Minibinder design against a TACK group Holliday junction resolvase

The target was a Holliday junction resolvase from the TACK group, possibly a single domain of it.

Target sequence: MNRQYARGRAYEYKALIKLREEGWLAQRSAASHSPIDIFAGKGAQTVLIQIKSGKARVKEADRQVLREWAQAFNAKAEIWHFQKRKAISVELVFP

Starting binder: SEEERQYRENYRAARRKGAAFLERLVRRGEITEEEAEEMLEEIMRLVYRFQRRALEEMERERRQ

Modelled complex:
Amino acid sequence: MNRQYARGRAYEYKALIKLREEGWLAQRSAASHSPIDIFAGKGAQTVLIQIKSGKARVKEADRQVLREWAQAFNAKAEIWHFQKRKAISVELVFP
Amino acid sequence: SEEERQYRENYRAARRKGAAFLERLVRRGEITEEEAEEMLEEIMRLVYRFQRRALEEMERERRQ
Repeated sequence: MNRQYARGRAYEYKALIKLREEGWLAQRSAASHSPIDIFAGKGAQTVLIQIKSGKARVKEADRQVLREWAQAFNAKAEIWHFQKRKAISVELVFP
Repeated sequence: SEEERQYRENYRAARRKGAAFLERLVRRGEITEEEAEEMLEEIMRLVYRFQRRALEEMERERRQ
């Protein structure tokens, strides 16, 4: 739709490629009301991933929501930070 | 095998806890019952597929 949405979609696609190159099964979440953008799995490990783009700071309340989802599904939670001209930064949120 | 038993236990625990969590979101009006069911199955299908792949990989390595 707008450029911000198009950029966000591109970052999700880039994350999927990276995960698959590293041997993860990964797919985008179909749920529109979920804080989870990507589900990834390798062996017994499940990872719930939220994609953030730009300079916006992630609030602690948002991290806590992600922790609740991860605890519920016996998973790890990560936030992948994308900024123009910067390397991907992966933040472990749970455990 | 011990690994297979552990994977099965992990699957069941995640399914039980995940279903309970999503049901709480339904009761709070944050998602519909249909959305909760779709989310649960989407996630648990992924968990199952990766467990199966991991078990198959270990079995293949043992035969070498």

All structures and outcomes below were computed, and none was measured in a lab.

1. Val47Ala, in the binder's second helix, was predicted to diminish binding sharply. Val47 had only grazed the target's Thr46, and alanine made no lasting contact. So small a loss did not explain the drop, and the starting design remained the template, the best design so far.

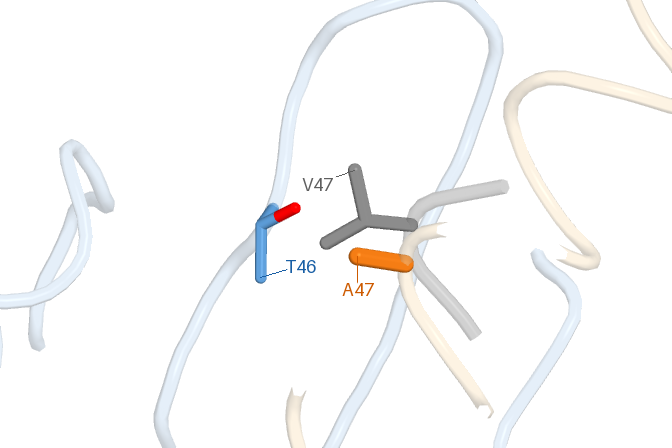
Val47Ala near target Thr46, with the old side chain in gray, the new one in orange and target residues in blue. The close-ups each come from a single predicted structure, whose polar contacts are dashed; the discussion ignores those that don't recur across predictions.

2. Met39Lys, also in helix 2, outperformed the template in silico and was adopted. Methionine had rested against the target's Ala31 and Trp69. Lysine kept the Trp69 contact, touched Ser34, and hydrogen-bonded to Ser29 and the Ala31 backbone. Its long carbon chain and amino tip probably suited a spot where an aromatic ring met a polar loop.

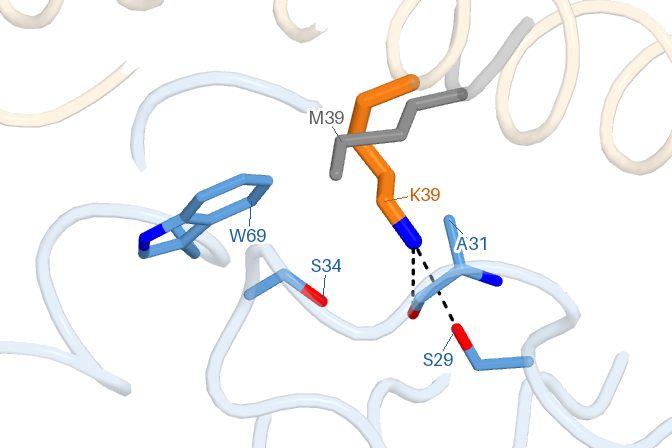
Met39Lys with target Ser29, Ala31, Ser34 and Trp69.

3. Leu40Arg and Ile43Val, both in helix 2, had a strongly negative predicted effect and were dropped. Arginine lost leucine's contact with the target's Phe73, while the shorter valine kept Phe39 and Phe73 but no longer reached Trp69. Either swap could have loosened the packing on this aromatic patch.

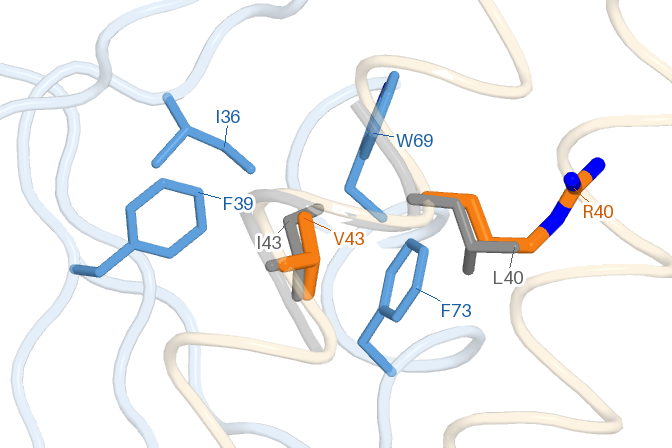
Leu40Arg and Ile43Val with target Ile36, Phe39, Trp69 and Phe73.

4. Ile31Leu, in the loop between the binder's helices, left predicted binding about the same. Leucine settled against the target's His33, which isoleucine had only brushed, but the closer contact brought no evident gain. The template kept Ile31.

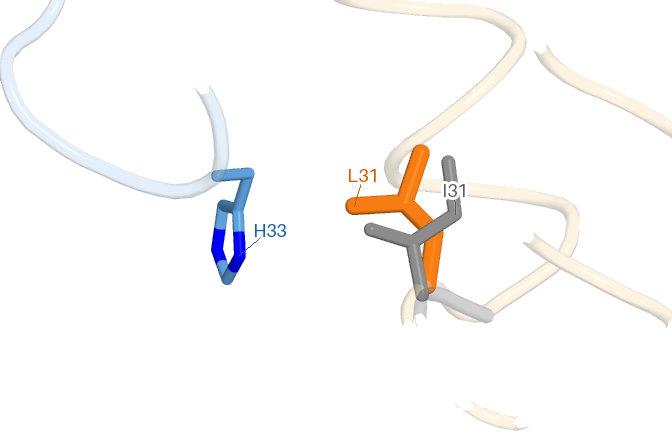
Ile31Leu beside target His33.

5. With Tyr7Phe in helix 1 and Glu42Arg in helix 2, the binder was predicted to bind far more weakly, and neither swap was kept. It took a different pose, in which Phe7 lacked tyrosine's contact with the target's Ala44. Glu42 had lain against target Ser29, Ala30 and Phe39 and hydrogen-bonded to the Ala30 backbone, whereas arginine merely skimmed that loop. The charge reversal was a plausible cause, though it was not tested alone.

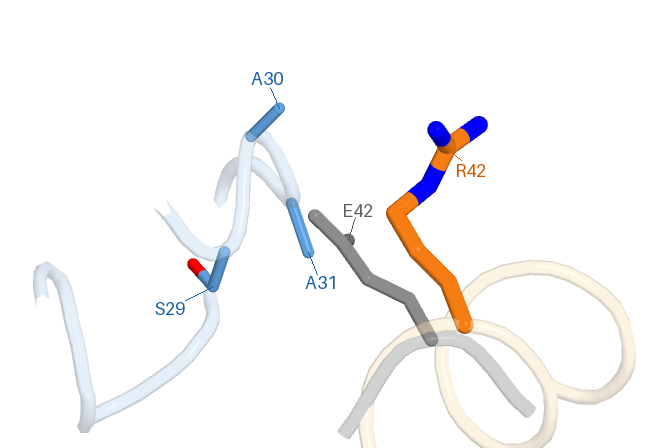
Glu42Arg with target Ser29, Ala30 and Ala31, the old binder laid onto the new pose.

6. Ala13Asp, in helix 1, was predicted to boost binding and joined the template. Alanine had made no stable contact, but aspartate hydrogen-bonded to the target's Asn74. The binder's Ala14 also met Asn74, and its Lys17 moved a hydrogen bond there from the target's Gln71 backbone. A polar partner for the Asn74 amide probably helped anchor this helix.

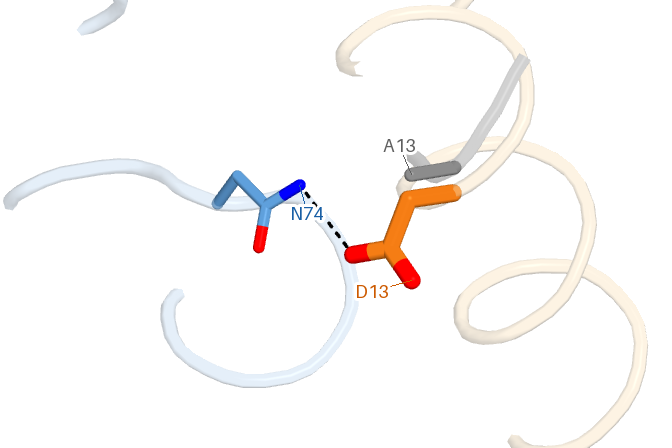
Ala13Asp beside target Asn74.

7. Asp13Gln in helix 1 and Ile31Met in the loop made little predicted difference, so the template stood. Glutamine preserved the hydrogen bond to the target's Asn74, while position 31 moved from target His33 to Trp69. Unless the swaps offset each other, hydrogen bonding mattered more than negative charge at position 13.

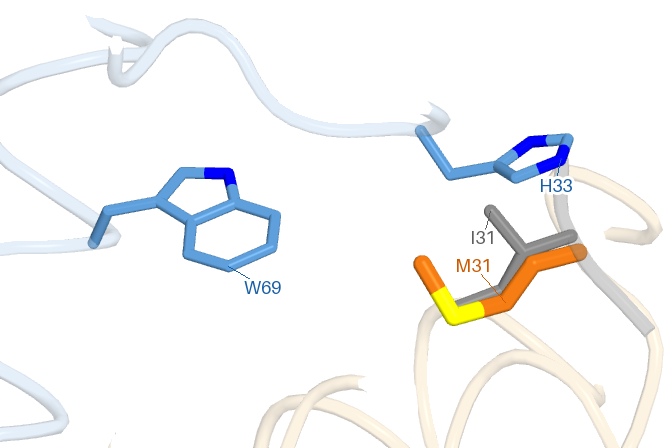
Ile31Met with target His33 and Trp69.

8. Asn10Leu with Phe21Leu, both in helix 1, underperformed by a wide margin in silico and was discarded. Leu10 made a backbone hydrogen bond to the target's Asn74, which asparagine had hardly reached, and Leu21 touched target Glu68, Trp69 and Ala72 as phenylalanine had. However, the binder's Gly18 lost its backbone hydrogen bond to Ala72, and its Leu25 left Trp69. The helix seemed less well seated despite a new salt bridge from binder Arg24 to Glu68, and either swap could have been responsible.

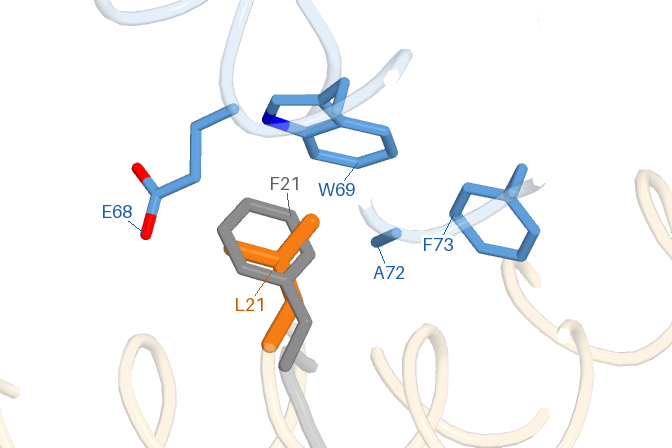
Phe21Leu with target Glu68, Trp69, Ala72 and Phe73.

9. The predicted effect of Leu40Ile, in helix 2, was negative, and Leu40 stayed. Both residues packed against the target's Phe73, but the binder's Lys39 lost touch with target Ser34. Isoleucine branches closer to the backbone, so shape may have mattered here as well as hydrophobicity.

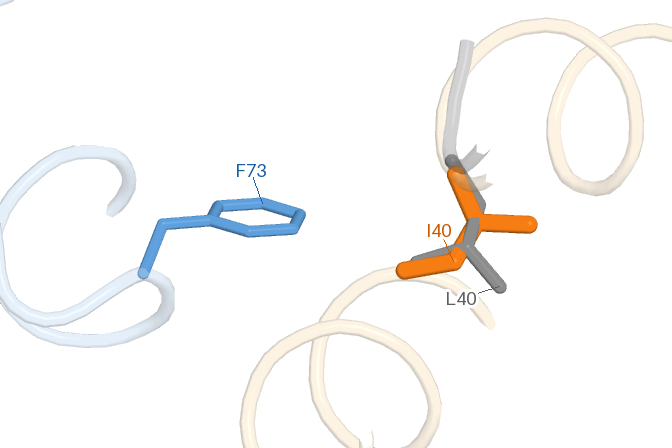
Leu40Ile beside target Phe73.

10. Arg49Leu and Phe50Ala, late in helix 2, were together predicted to boost binding, and both entered the template. Leu49 gave up arginine's hydrogen bond to the target's Gln27 and only grazed Leu25. Phe50 had spread over target Leu25, Phe39, Ala40, Gly41 and Thr46, whereas alanine sat on Gly41 and Lys42. Other contacts rearranged, with binder Tyr7, Glu42 and Leu46 reaching target Gly43, Ser29 and Ala40, respectively. The helix may have settled better against the target's strands, but the credit could not be divided between the swaps.

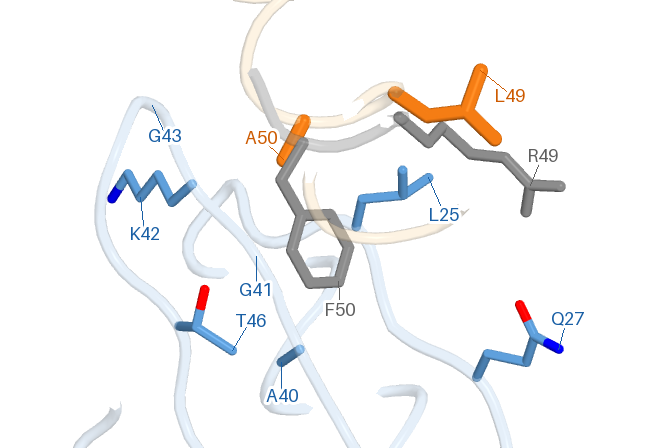
Arg49Leu and Phe50Ala with target Leu25, Gln27, Ala40, Gly41, Lys42, Gly43 and Thr46.

11. Gly18Lys, in helix 1, was predicted to diminish binding severely and was rejected. Glycine had formed a backbone-to-backbone hydrogen bond with the target's Ala72, while the lysine variant could not be placed on the target with confidence. So close an approach probably left no room for a long side chain.

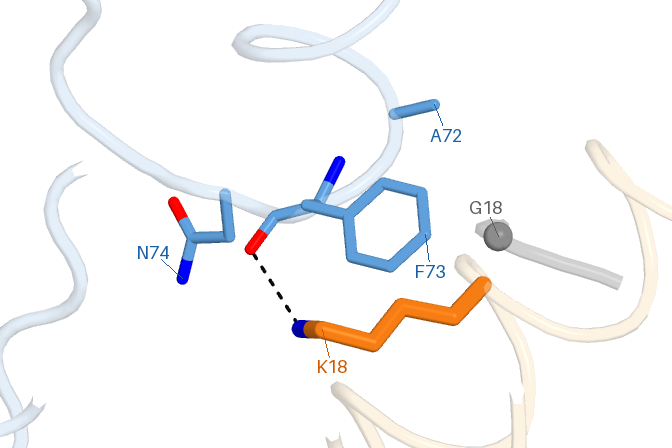
Gly18Lys with target Ala72, Phe73 and Asn74.

12. Tyr7Lys in helix 1 and Ala50Gly in helix 2 greatly underperformed in silico, leaving the template unchanged. Tyrosine had covered the target's Gly43 and Ala44, but lysine only brushed Ala44. Glycine lost alanine's packing on target Gly41 and Lys42, and it also tends to destabilize helices. Either swap could have weakened the hold on this turn of the target.

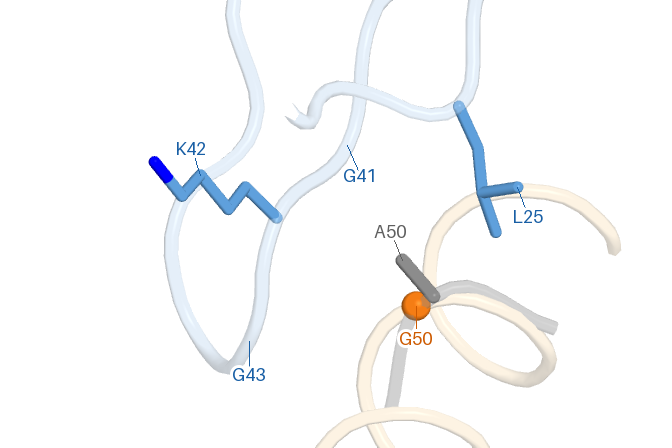
Ala50Gly with target Leu25, Gly41, Lys42 and Gly43.

13. A variant with Glu35Arg and Ala50Val, both in helix 2, was predicted to bind more weakly and was set aside. Arginine still touched the target's His33 but lacked glutamate's hydrogen bond to it. Valine kept alanine's contacts with target Gly41 and Lys42, though binder Tyr7 slipped off Gly43. The lost bond or valine's branching might each have contributed.

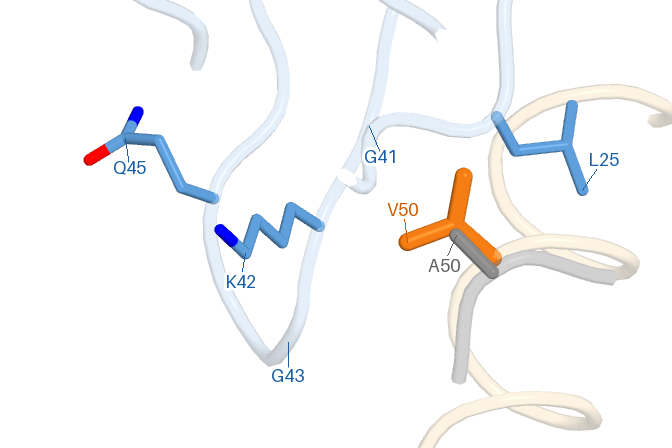
Ala50Val with target Leu25, Gly41, Lys42, Gly43 and Gln45.

14. Gly18Ile, in helix 1, had a heavily negative predicted effect, and the template kept its glycine. No reliable pose emerged to replace the one with Gly18 bonded to the target's Ala72 backbone. Since a hydrophobic residue fared as poorly as a charged one, bulk was the likely problem.

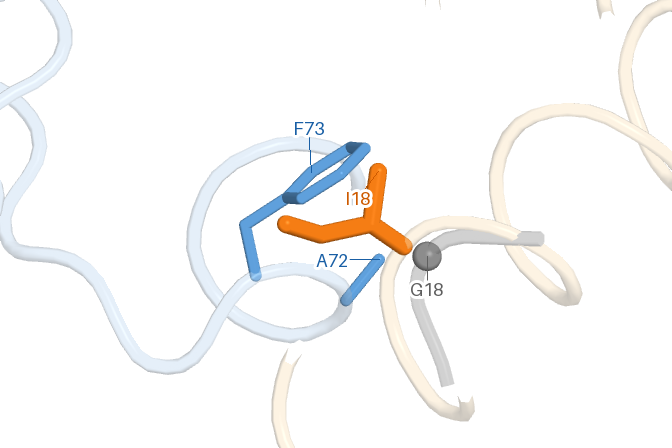
Gly18Ile with target Ala72 and Phe73, the variant laid onto the earlier design's pose.

15. Ala50Lys, in helix 2, performed on a par with the template in silico and was not adopted. Lysine kept the target's Gly41, exchanged Lys42 for Gln45 and Thr46, and hydrogen-bonded to the Gly43 backbone, while binder Glu42 lost its packing on target Ser29. Position 50 evidently had room for a long, flexible side chain.

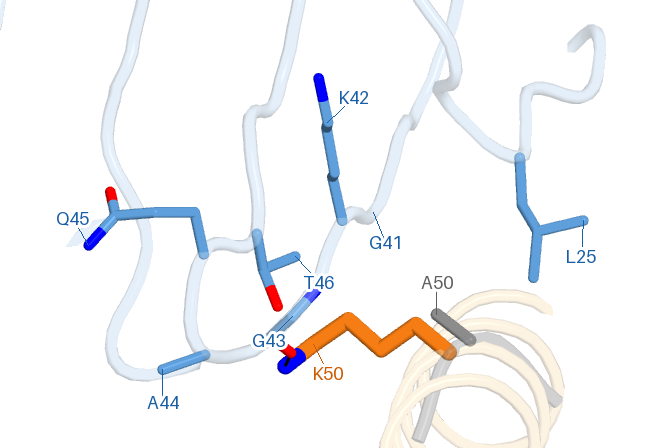
Ala50Lys with target Leu25, Gly41, Lys42, Gly43, Ala44, Gln45 and Thr46.

16. Phe21Tyr in helix 1 and Glu35Arg in helix 2 were predicted to diminish binding greatly, and both were dropped. The pose shifted, and neither new residue held a stable contact. Gone were Phe21's packing on the target's Glu68, Trp69 and Ala72, Glu35's bond to His33, and binder Leu22's contact with Phe73. Tyrosine's hydroxyl may have fitted poorly, although Glu35Arg had also featured in the decline at step 13.

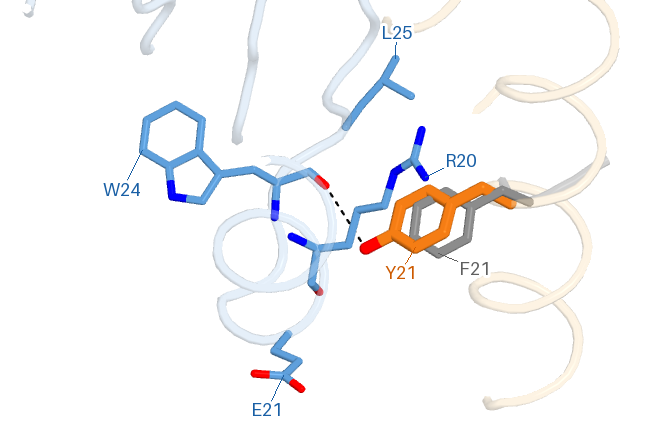
Phe21Tyr with target Arg20, Glu21, Trp24 and Leu25, the old binder laid onto the new pose.

17. For Ala50Ser, in helix 2, the predicted effect was neutral, and Ala50 stayed. Serine retained the contacts with the target's Gly41 and Lys42 and added a hydrogen bond to the Gly43 backbone. As with lysine, that bond brought no net benefit, perhaps because it only replaced bonds to water.

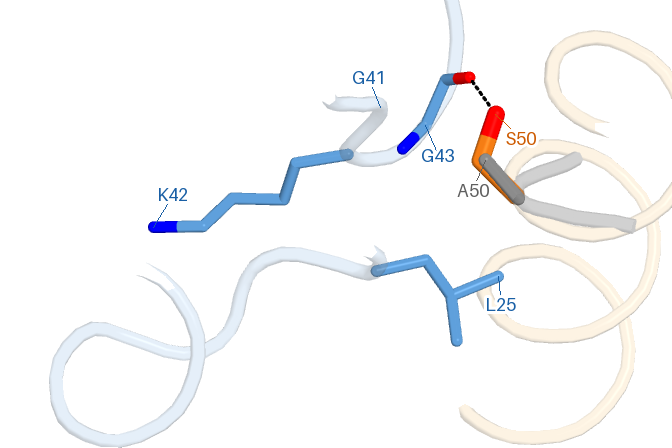
Ala50Ser with target Leu25, Gly41, Lys42 and Gly43.

The best design was the template from step 10, carrying Ala13Asp, Met39Lys, Arg49Leu and Phe50Ala. It far outperformed the starting binder in silico, and its interface was predicted with confidence.

Final binder: SEEERQYRENYRDARRKGAAFLERLVRRGEITEEEAEEKLEEIMRLVYLAQRRALEEMERERRQ

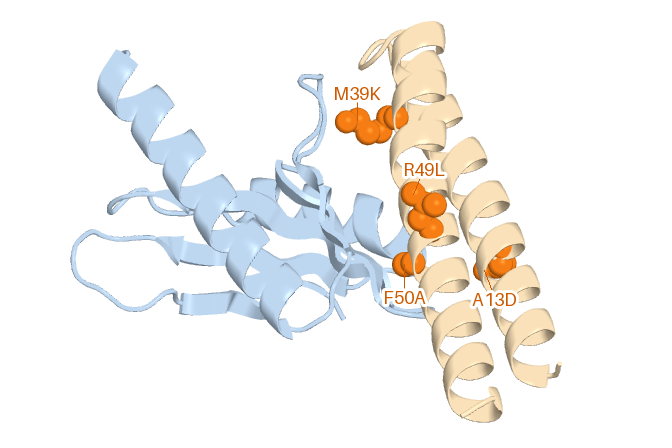
The whole final complex, with the target in pale blue, the binder in pale orange and the side chains that differ from the start as orange spheres.

Overall, the predictions favored hydrophobic cover for the target's Trp69, Phe73 and Phe39, supplied by the binder's Phe21, Leu22, Leu25, Leu40, Ile43, Met44 and Leu46, with glycine at 18 allowing a close approach to target Ala72. Around this core they favored polar partners: Asp or perhaps Gln at 13 for target Asn74, and Glu35, Lys39 and Glu42 for the target loop from Ser29 to His33. At the target's turn around Gly43, binder Tyr7 was best retained, and position 50 accepted Ala, Ser or Lys alongside Leu49.

The single swaps argued against bulk at binder position 18, isoleucine at 40 and alanine at 47. Less certainly, because the evidence came from paired swaps, the predictions disfavored replacing Tyr7 or Phe21, shortening Ile43, placing arginine at 35, 40 or 42, and using glycine or valine at 50.